A lysine on one of the β-strands stands out as the only charged residue in a site otherwise made of aromatic rings, polar side chains and a loop of mostly small residues. The site belongs to a C-type lysozyme inhibitor domain-containing protein from Betaproteobacteria, and the binder was an antibody Fv.

Target sequence: MKKTVLSLLAFALAACASVPEGMQKETPMNRVHYRCASGEQIEVRYFPLQGVAVLVREGRTLELQQQVSASGFWYSNGPTSLRGKGQQLTLEIGRMVPIQCEASDD

Starting Fv: VH: QVKLVESGGGVVQPGRSLRLSCEASGFTFRKYAMHWVRQAPGKGLEWVAVIWDGSSNKYYADSVKGRFTISRDNSKNTVFMQMDSLRAEDTAVYYCHRLYLGPTEVEDYWGQGTLVTVSS VL: DIQMTQSPSTLSASVGDRVTITCRASQFISNYLAWYQQKPGKAPKLLIYKASNLQSGVPSRFSGSGSETHFTLTISSLQPDDVATYYCQEYYDDPNTFGQGTKVEIK

Here is the predicted structure of the unmutated complex.
């Protein structure tokens, strides 16, 4: 949990110069864990207002941009894509066989 | 707040054309597909068309293929539908619709509709 | 294209009755099924998505069930405010097809 440390740090940094009201609102972030058919578990952090998804895989992060899709979702940086509808996710990496994933409760 | 406002409806004779517009606000328009859905008087909802991005991903119901063209102008936050060779059965309220089933959110927005009447 | 068939076309029931509406898809659509409520002169409103998930702000007397090709919308205790036409919609593929609608009335 980063909240306590971030709160103290934010006030300490801003307290050296008064923090303007309404500034530094946390960006809404939604974390989803997925279990994939490959046996792998991955985490995706969605930032709906920014149109960004962050794929967390093997201790690395990869930022993906929202793309236009009909009623489902699609995030991509070119070589890597996340596509799906609701709880279902297809992970595509280059020309590899797409990996099917489903949201899990952890 | 998300708002969708349709315009361009009216009364026309069969064989004529109309152009509908839907102006959007309250979201990053270029990031979402936009749909047209129509409803003939006293009838059910009929999906008509969708445009994904720019202009390359466009899909139509069989009933309007070859006659209707969906397009968008992301700089004006507007989706259009050019309706050519109109028929009496095209008489309907036309809705602009955005349905988004995101990984963590569901968004359903409709405009108020614009009436198109095709009659001799 | 996928065809969506609702039944019944019209339903009359008393206040407090349990009401069930069915929707059948011509082919497999998993659970990618939405239910909409439409009152006269208004745009439709989403009630349920993914077959069984209640949209925010929708009364708990509404529920959905089903998967694959057979789906139901249930109103556990019909209220006067529920008089409307109800539509199912598949969003498994493009185009996203609506059912023909079910008009619910109070007798």
């Amino acid at each position: 949990m980063k909240k306590t440390v971030l709160s103290l740090l934010a006030f300490a940094l801003a307290a050296c110069a008064s923090v303007p009201e309404g500034m530094q609102k946390e960006t809404p972030m939604n974390r989803v864990h997925y279990r994939c058919a490959s046996g792998e578990q991955i985490e995706v952090r969605y930032f709906p207002l920014q149109g960004v998804a962050v794929l967390v895989r093997e201790g690395r992060t990869l930022e993906l941009q929202q793309q236009v899709s009909a009623s489902g979702f699609w995030y991509s940086n070119g070589p890597t894509s996340l596509r799906g509808k609701g709880q279902q996710l297809t992970l595509e990496i280059g020309r590899m066989v797409p990996i099917q994933c489903e949201a899990s409760d952890d | 707040q998300v708002k969708l406002v349709e315009s361009g409806g009216g009364v026309v004779q069969p064989g004529r054309s109309l152009r509908l517009s839907c102006e959007a606000s309250g979201f990053t328009f270029r990031k979402y597909a936009m749909h047209w859905v129509r409803q003939a008087p006293g009838k059910g909802l009929e999906w008509v068309a969708v445009i994904w991005d720019g202009s390359s991903n466009k899909y139509y119901a069989d009933s309007v293929k070859g006659r209707f063209t969906i397009s968008r102008d992301n700089s004006k936050n507007t989706v259009f539908m050019q309706m050519d060779s109109l028929r009496a059965e095209d008489t309907a309220v036309y809705y602009c619709h955005r349905l988004y089933l995101g990984p963590t959110e569901v968004e359903d927005y409709w405009g108020q509709g614009t009436l198109v009447t095709v009659s001799s | 294209d996928i065809q969506m068939t609702q039944s019944p076309s019209t339903l009359s029931a008393s206040v407090g009755d349990r009401v069930t509406i069915t929707c059948r898809a011509s082919q497999f659509i998993s659970n990618y099924l939405a239910w909409y409520q439409q009152k006269p002169g208004k745009a439709p409103k989403l009630l349920i998505y993914k077959a069984s998930n209640l949209q925010s702000g929708v009364p708990s007397r509404f529920s959905g069930s089903g998967s694959e090709t057979h789906f139901t919308l249930t109103i556990s205790s019909l209220q006067p405010d529920d008089v409307a036409t109800y539509y199912c919609q598949e969003y498994y593929d493009d185009p996203n097809t609506f059912g023909q609608g079910t008009k619910v009335e109070i007798k």

Every structure and binding effect here was computed, and none was measured. Numbering is sequential along each chain rather than by an antibody scheme. Each mutant was built on and compared with the template, meaning the best design up to that point. The first template was the starting Fv, which had no reliable placement on the target.

## Mutant 1: heavy-chain 33 and 52

Heavy-chain Ala33 to Trp in CDR-H1 was paired with Trp52 to Met in CDR-H2. Neither original residue had dependable contacts. Modelled with the target, this variant was seemingly a weaker binder. Its placement stayed uncertain, so the contacts offered no explanation.

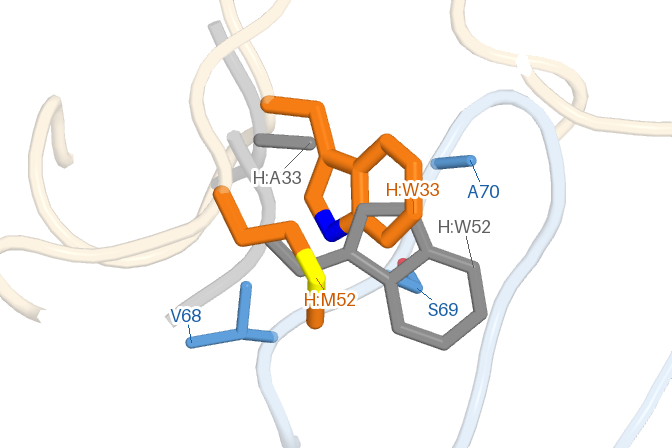
Heavy-chain Ala33 to Trp and Trp52 to Met with target Val68, Ser69 and Ala70, showing old side chains in gray, new ones in orange and target residues in blue. Only one of the repeated predictions is pictured each time, with dashes for its possible hydrogen bonds; some don't hold up in repeat predictions, and the text doesn't count them.

## Mutant 2: heavy-chain 33 and 104

Heavy-chain Ala33 to Ile came with Thr104 to His in CDR-H3, again with no known partners. The pair was expected to come out behind the template. No trustworthy complex emerged. Both mutations added bulk, but neither could be blamed individually.

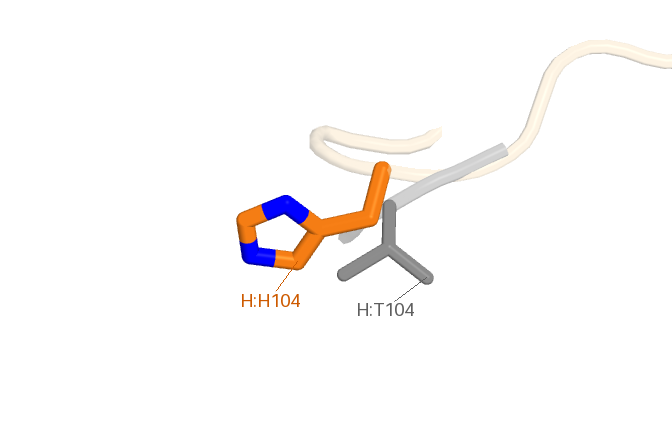
Heavy-chain Thr104 to His, with no target residue near enough to draw.

## Mutant 3: heavy-chain 105

Heavy-chain Glu105 to Asp shortened a CDR-H3 side chain with no established contacts while keeping its charge. When it came to predicted binding, things got worse. The Fv still had no settled position, leaving the reason unclear.

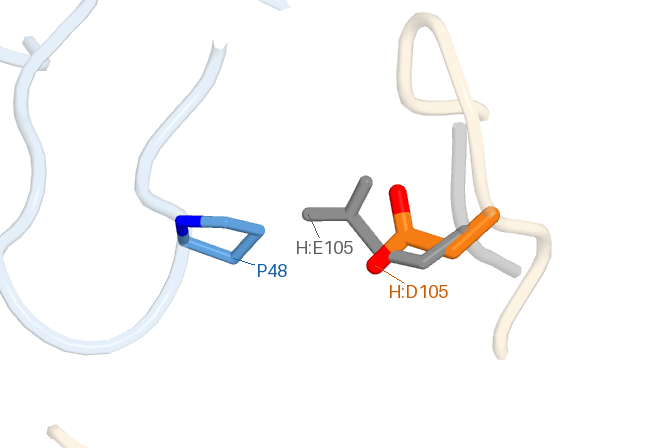
Heavy-chain Glu105 to Asp with target Pro48.

## Mutant 4: heavy-chain 32 and 105

Heavy-chain Tyr32 to Pro in CDR-H1 accompanied Glu105 to Arg, both at positions without defined partners. Here's what they did: they lowered predicted affinity. Proline restricts the backbone and arginine reverses the charge, but with the docking unresolved, either explanation was a guess.

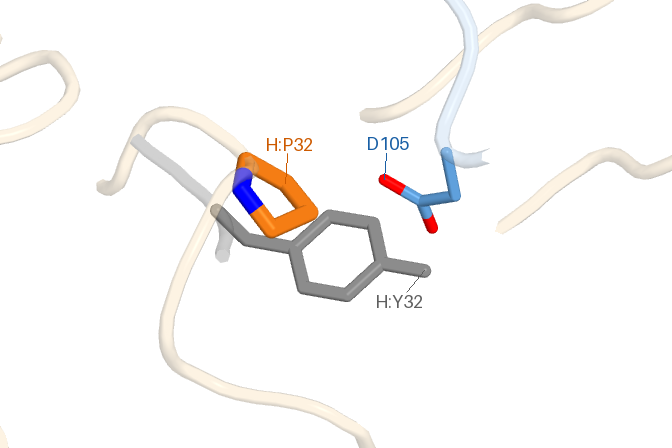
Heavy-chain Tyr32 to Pro with the target's Asp105.

## Mutant 5: heavy-chain 100

Heavy-chain Tyr100 to Asp replaced a CDR-H3 ring, whose contacts were unknown, with a small acid. Once it was in the sequence, computed affinity was lower. Losing aromatic surface may have mattered, though there was no dependable interface to check.

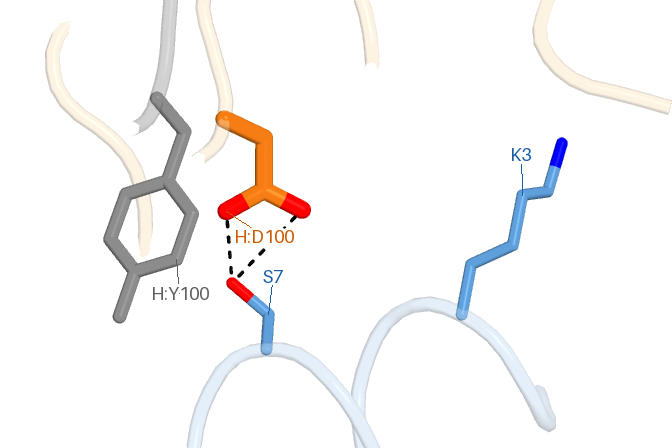
Heavy-chain Tyr100 to Asp with target Lys3 and Ser7.

## Mutant 6: heavy-chain 52

Heavy-chain Trp52 to Leu exchanged a large CDR-H2 ring with no assigned partners for a compact hydrophobe. In the modelled complex, the variant was seemingly a stronger binder, and it became the template.

The Fv now had a credible placement, with Leu52 against the target's Val68, Ser69 and Ala70. Leucine probably fitted this loop where tryptophan was too bulky. Methionine had brought no gain here, but it had only been tried alongside Ala33 to Trp.

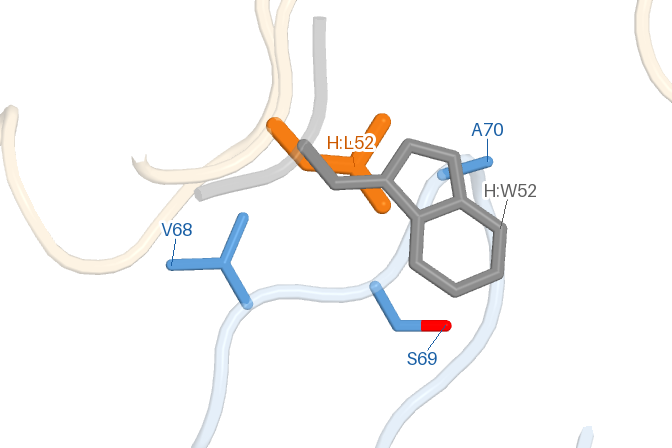
Heavy-chain Trp52 to Leu with target Val68, Ser69 and Ala70.

## Mutant 7: heavy-chain 103 and light-chain 94

Heavy-chain Pro103 to Leu was combined with light-chain Asp94 to Trp. The CDR-H3 proline had rested on target Tyr46 and Phe73, while the CDR-L3 aspartate only grazed target Ala70. This mutant was predicted to fall far behind the template.

The reliable placement disappeared. Proline both stiffens a loop and stacks well on aromatic rings, so its loss was a plausible cause, but so was crowding by the tryptophan.

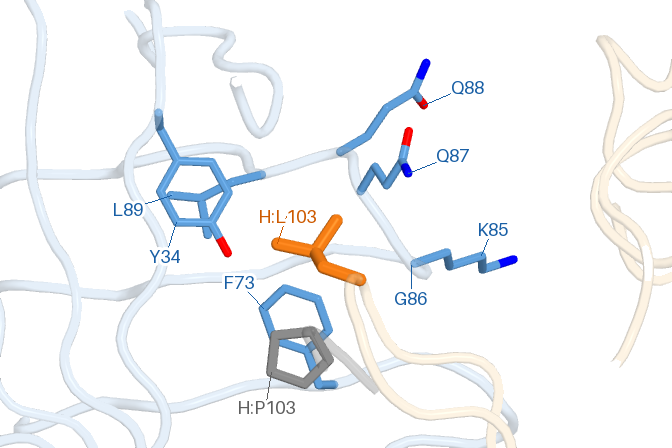
Heavy-chain Pro103 to Leu with target residues including Tyr34, Phe73, Lys85 and Gly86.

## Mutant 8: heavy-chain 28 and light-chain 94

Heavy-chain Thr28 to Ser in CDR-H1 went in with light-chain Asp94 to Glu. The old residues had brushed target Leu49 and Ala70, respectively. Predicted binding stayed about where it was, and the template was kept.

Ser28 had no consistent contact, and Glu94 still skimmed Ala70. Conservative changes at the rim apparently mattered little.

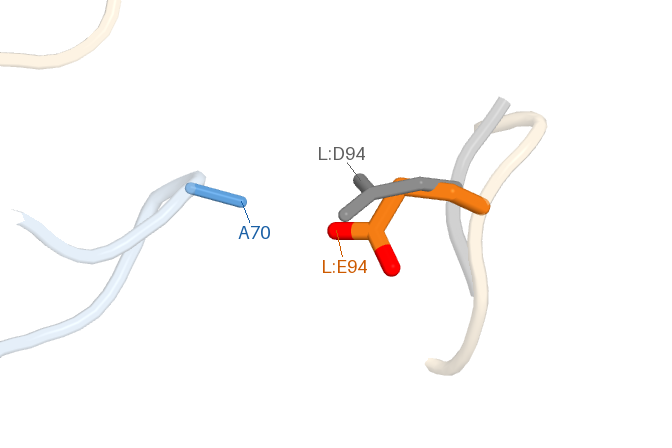
Light-chain Asp94 to Glu with target Ala70.

## Mutant 9: light-chain 92 and 93

Light-chain Tyr92 to His and Asp93 to Ser altered neighbours in CDR-L3. Tyr92 had lightly touched target Lys85, and Asp93 had no steady partner. Together they raised computed affinity, and both were carried forward.

His92 remained marginal to Lys85, Ser93 found no partner, and light-chain Lys50 lost its hydrogen bond to target Gln88. The contacts did not explain the gain.

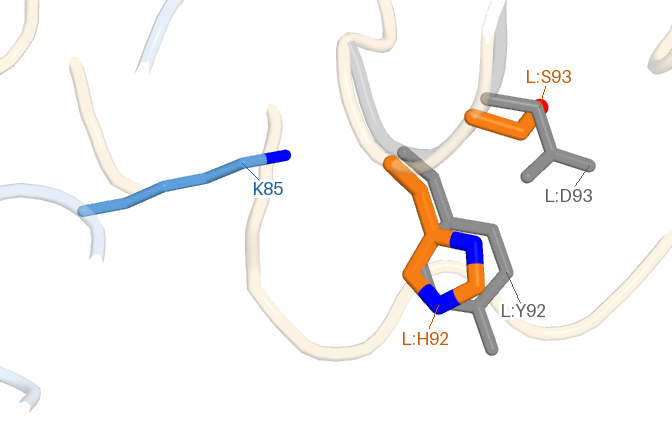
Light-chain Tyr92 to His and Asp93 to Ser with target Lys85.

## Mutant 10: heavy-chain 100 and 101

Heavy-chain Tyr100 to Phe was joined by Leu101 to Gln. Tyr100 had lain against target Gly72 and Phe73, and Leu101 had made backbone-to-backbone hydrogen bonds with target Ser71 and Gly86. With both mutations in place, expected affinity was lower.

Phe100 kept Phe73 but lost Gly72, and Gln101 bonded to Ser71 but no longer to Gly86. Side chains can influence backbone bonding by changing how a loop sits, so either mutation might have shifted CDR-H3.

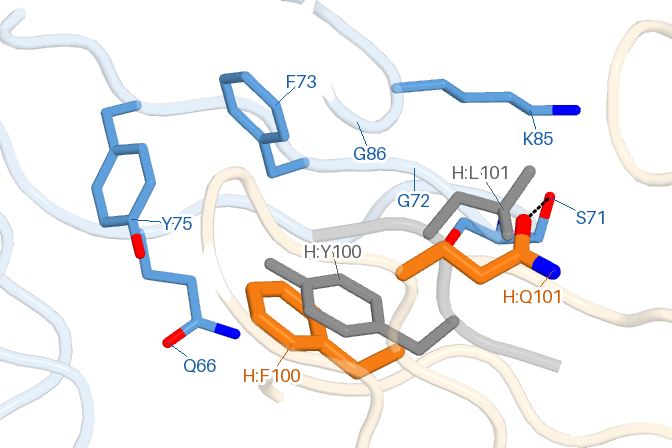
Heavy-chain Tyr100 to Phe and Leu101 to Gln with target residues including Ser71, Gly72, Phe73 and Gly86.

## Mutant 11: heavy-chain 53 and 100

Heavy-chain Asp53 to Glu in CDR-H2 was paired with Tyr100 to Leu. Asp53 had sat against target Val68, and Tyr100 against target Gly72 and Phe73. The modelled variant was seemingly a far weaker binder.

It could no longer be placed with confidence. Leucine may have been a poor substitute for a flat ring, although the longer acid could also have disturbed the fit at Val68.

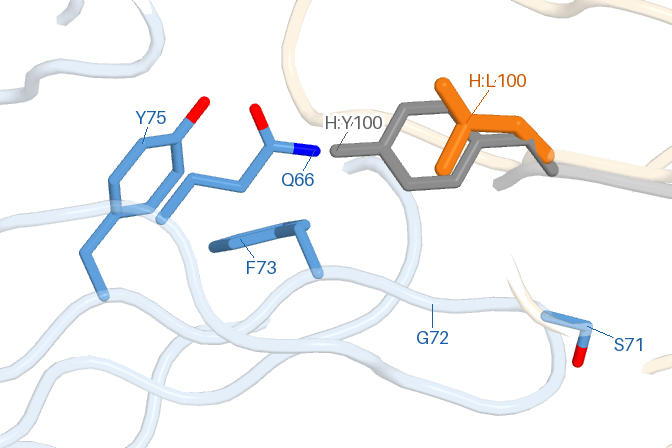
Heavy-chain Tyr100 to Leu with target residues including Ser71, Gly72, Phe73 and Tyr75.

## Mutant 12: heavy-chain 102

Heavy-chain Gly102 to Asn added a side chain in CDR-H3, where the glycine had made only glancing contact with target Phe73 and Gly86. It was expected to finish well behind the template.

This mutation alone left the docking unreliable. Glycine probably allowed a close approach or a backbone turn that asparagine could not, showing that a residue with little contact can still matter greatly.

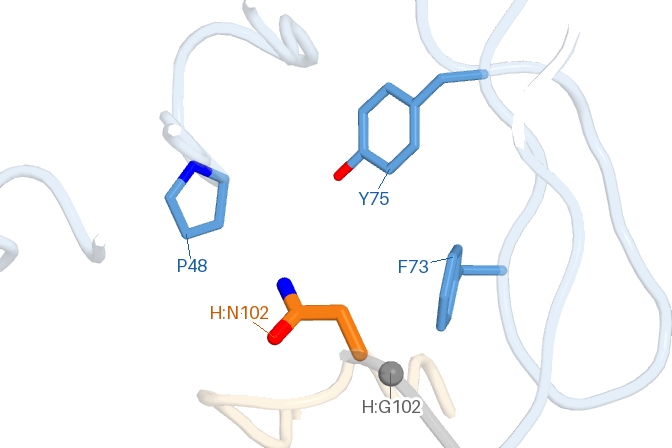
Heavy-chain Gly102 to Asn with target Pro48, Phe73 and Tyr75.

## Mutant 13: heavy-chain 31 and 32

Heavy-chain Lys31 to Phe and Tyr32 to Phe changed CDR-H1. Lys31 had packed against target Gln66, with a backbone hydrogen bond to it, while Tyr32 grazed target Gln66 and Val68. Predicted binding got better, and this mutant became the template.

Phe31 gave up the hydrogen bond but spread across target Gln50, Gly51 and Gln66. Phe32 kept the same faint contacts. A ring lying over glycine and glutamine was the likelier source of the gain, though the pair left that unproven.

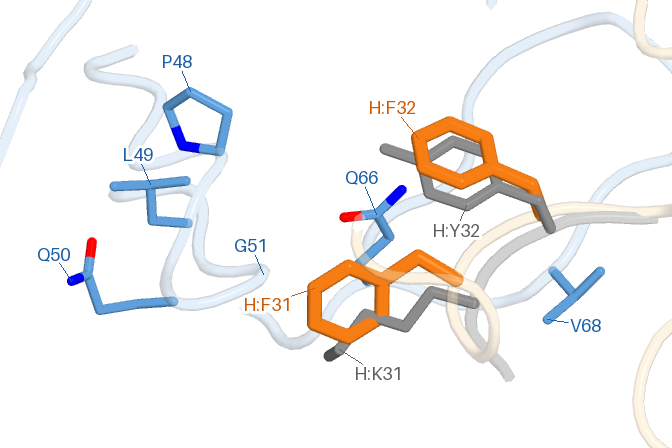
Heavy-chain Lys31 to Phe and Tyr32 to Phe with target residues including Gln50, Gly51, Gln66 and Val68.

## Mutant 14: heavy-chain 31 and 101

Heavy-chain Phe31 to Asp came with Leu101 to Ile. Phe31 had covered target Gln50, Gly51 and Gln66, while Leu101 had bonded to the backbone of target Ser71 and Gly86 and leaned on target Lys85. The combination lowered modelled affinity.

Asp31 reached only Gln66. Ile101 preserved the leucine's contacts, and heavy-chain Gly102 even gained a backbone hydrogen bond with Gly86. That pointed toward the missing ring, without clearing the isoleucine.

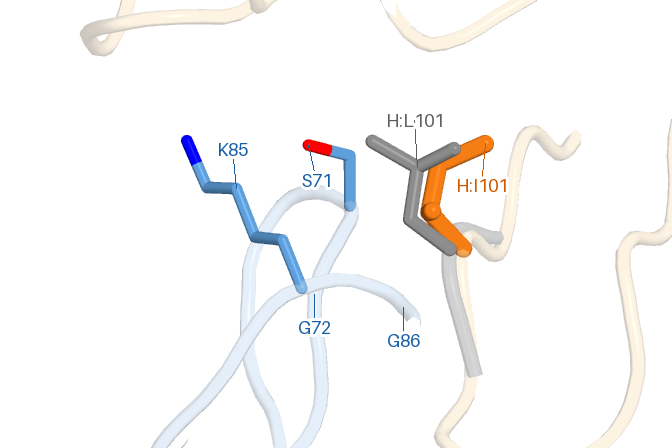
Heavy-chain Leu101 to Ile with target Ser71, Gly72, Lys85 and Gly86.

## Mutant 15: light-chain 32 and 91

Light-chain Tyr32 to Glu in CDR-L1 accompanied Tyr91 to Ser in CDR-L3. Both tyrosines had packed against target Lys85. Tyr32 also hydrogen-bonded to target Gln88, and Tyr91 had a backbone hydrogen bond to Lys85. With these mutations, predicted affinity was higher, and both entered the template.

Glu32 formed a salt bridge with Lys85, Ser91 hardly reached it, and light-chain Lys50 now packed against it. Pairing the target lysine's charge plausibly outweighed the lost aromatic contacts, and the serine may have made room.

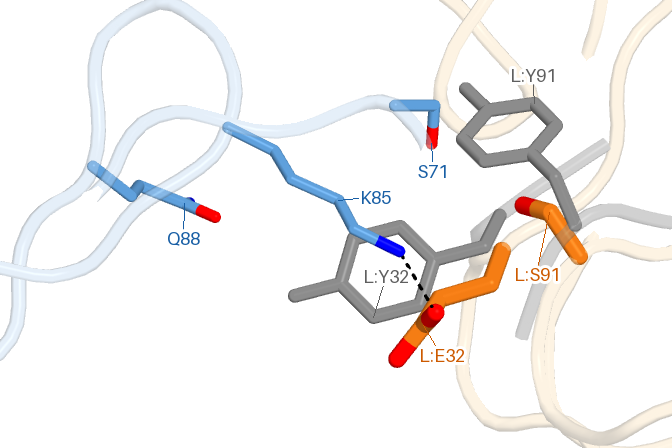
Light-chain Tyr32 to Glu and Tyr91 to Ser with target Ser71, Lys85 and Gln88.

## Mutant 16: heavy-chain 31

Heavy-chain Phe31 to Ile replaced the ring covering target Gln50, Gly51 and Gln66 with a branched hydrophobe. Modelled in complex, the variant was seemingly a weaker binder.

Ile31 touched only Gln66, and light-chain Lys50 lost a hydrogen bond to the backbone of target Lys85. Lysine, aspartate and isoleucine had all missed Gln50 and Gly51, suggesting that this position needed a broad, flat face beyond mere hydrophobicity.

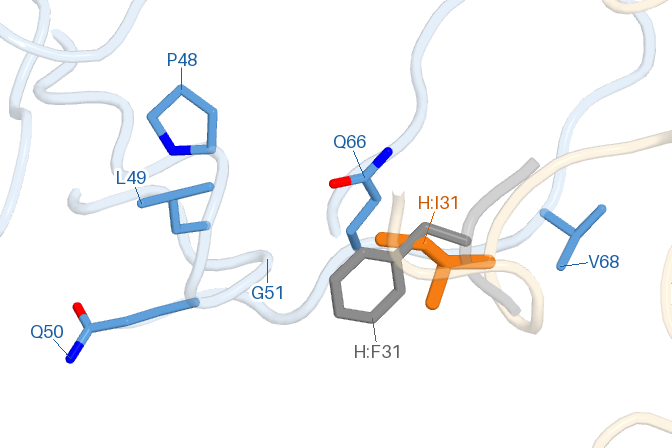
Heavy-chain Phe31 to Ile with target residues including Gln50, Gly51 and Gln66.

## What the predictions favored

The overall best was mutant 15, with a confidently modelled interface and far better predicted binding than the start. It carried heavy-chain Lys31 to Phe, Tyr32 to Phe and Trp52 to Leu, plus light-chain Tyr32 to Glu, Tyr91 to Ser, Tyr92 to His and Asp93 to Ser.

Final Fv: VH: QVKLVESGGGVVQPGRSLRLSCEASGFTFRFFAMHWVRQAPGKGLEWVAVILDGSSNKYYADSVKGRFTISRDNSKNTVFMQMDSLRAEDTAVYYCHRLYLGPTEVEDYWGQGTLVTVSS VL: DIQMTQSPSTLSASVGDRVTITCRASQFISNELAWYQQKPGKAPKLLIYKASNLQSGVPSRFSGSGSETHFTLTISSLQPDDVATYYCQESHSDPNTFGQGTKVEIK

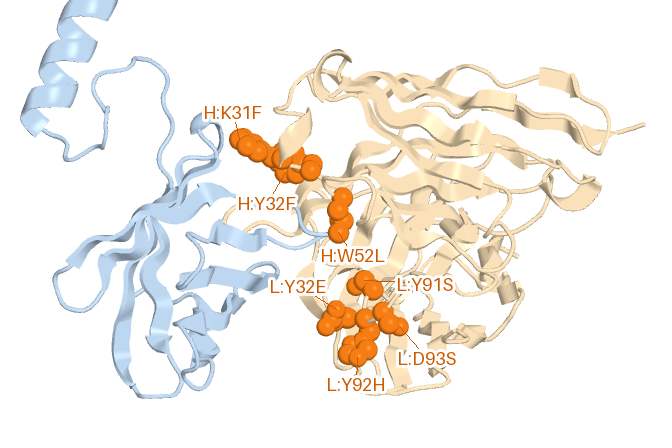
The whole final complex, with the target in pale blue, the binder in pale orange and side chains that differ from the start as orange spheres.

Along the target loop from Val68 to Ala70, the predictions favored compact side chains, above all heavy-chain Leu52. Beside it, heavy-chain Asp53 packed on Val68, Ala33 met Ala70, and His35 hydrogen-bonded to the Ala70 backbone. Over target Gln50, Gly51 and Gln66, they favored an aromatic ring at heavy-chain 31.

CDR-H3 fared best unchanged. Its Leu99 met target Ser71, Tyr100 covered Gly72 and Phe73, and Leu101 bonded to the backbone of Ser71 and Gly86. Its Pro103 rested on target Tyr46 and Phe73, and Thr104 hydrogen-bonded to target Asn30. Around target Lys85, the favored arrangement was an acid at light-chain 32 with a small residue at 91, while light-chain Lys50 hydrogen-bonded to the Lys85 backbone and to target Gln88.

The clearest things to avoid, according to single mutations, were tryptophan at heavy-chain 52, isoleucine at 31 and asparagine in place of Gly102. Replacing heavy-chain Tyr100 or Pro103 also looked risky, although that evidence came from paired mutations or an uncertain placement.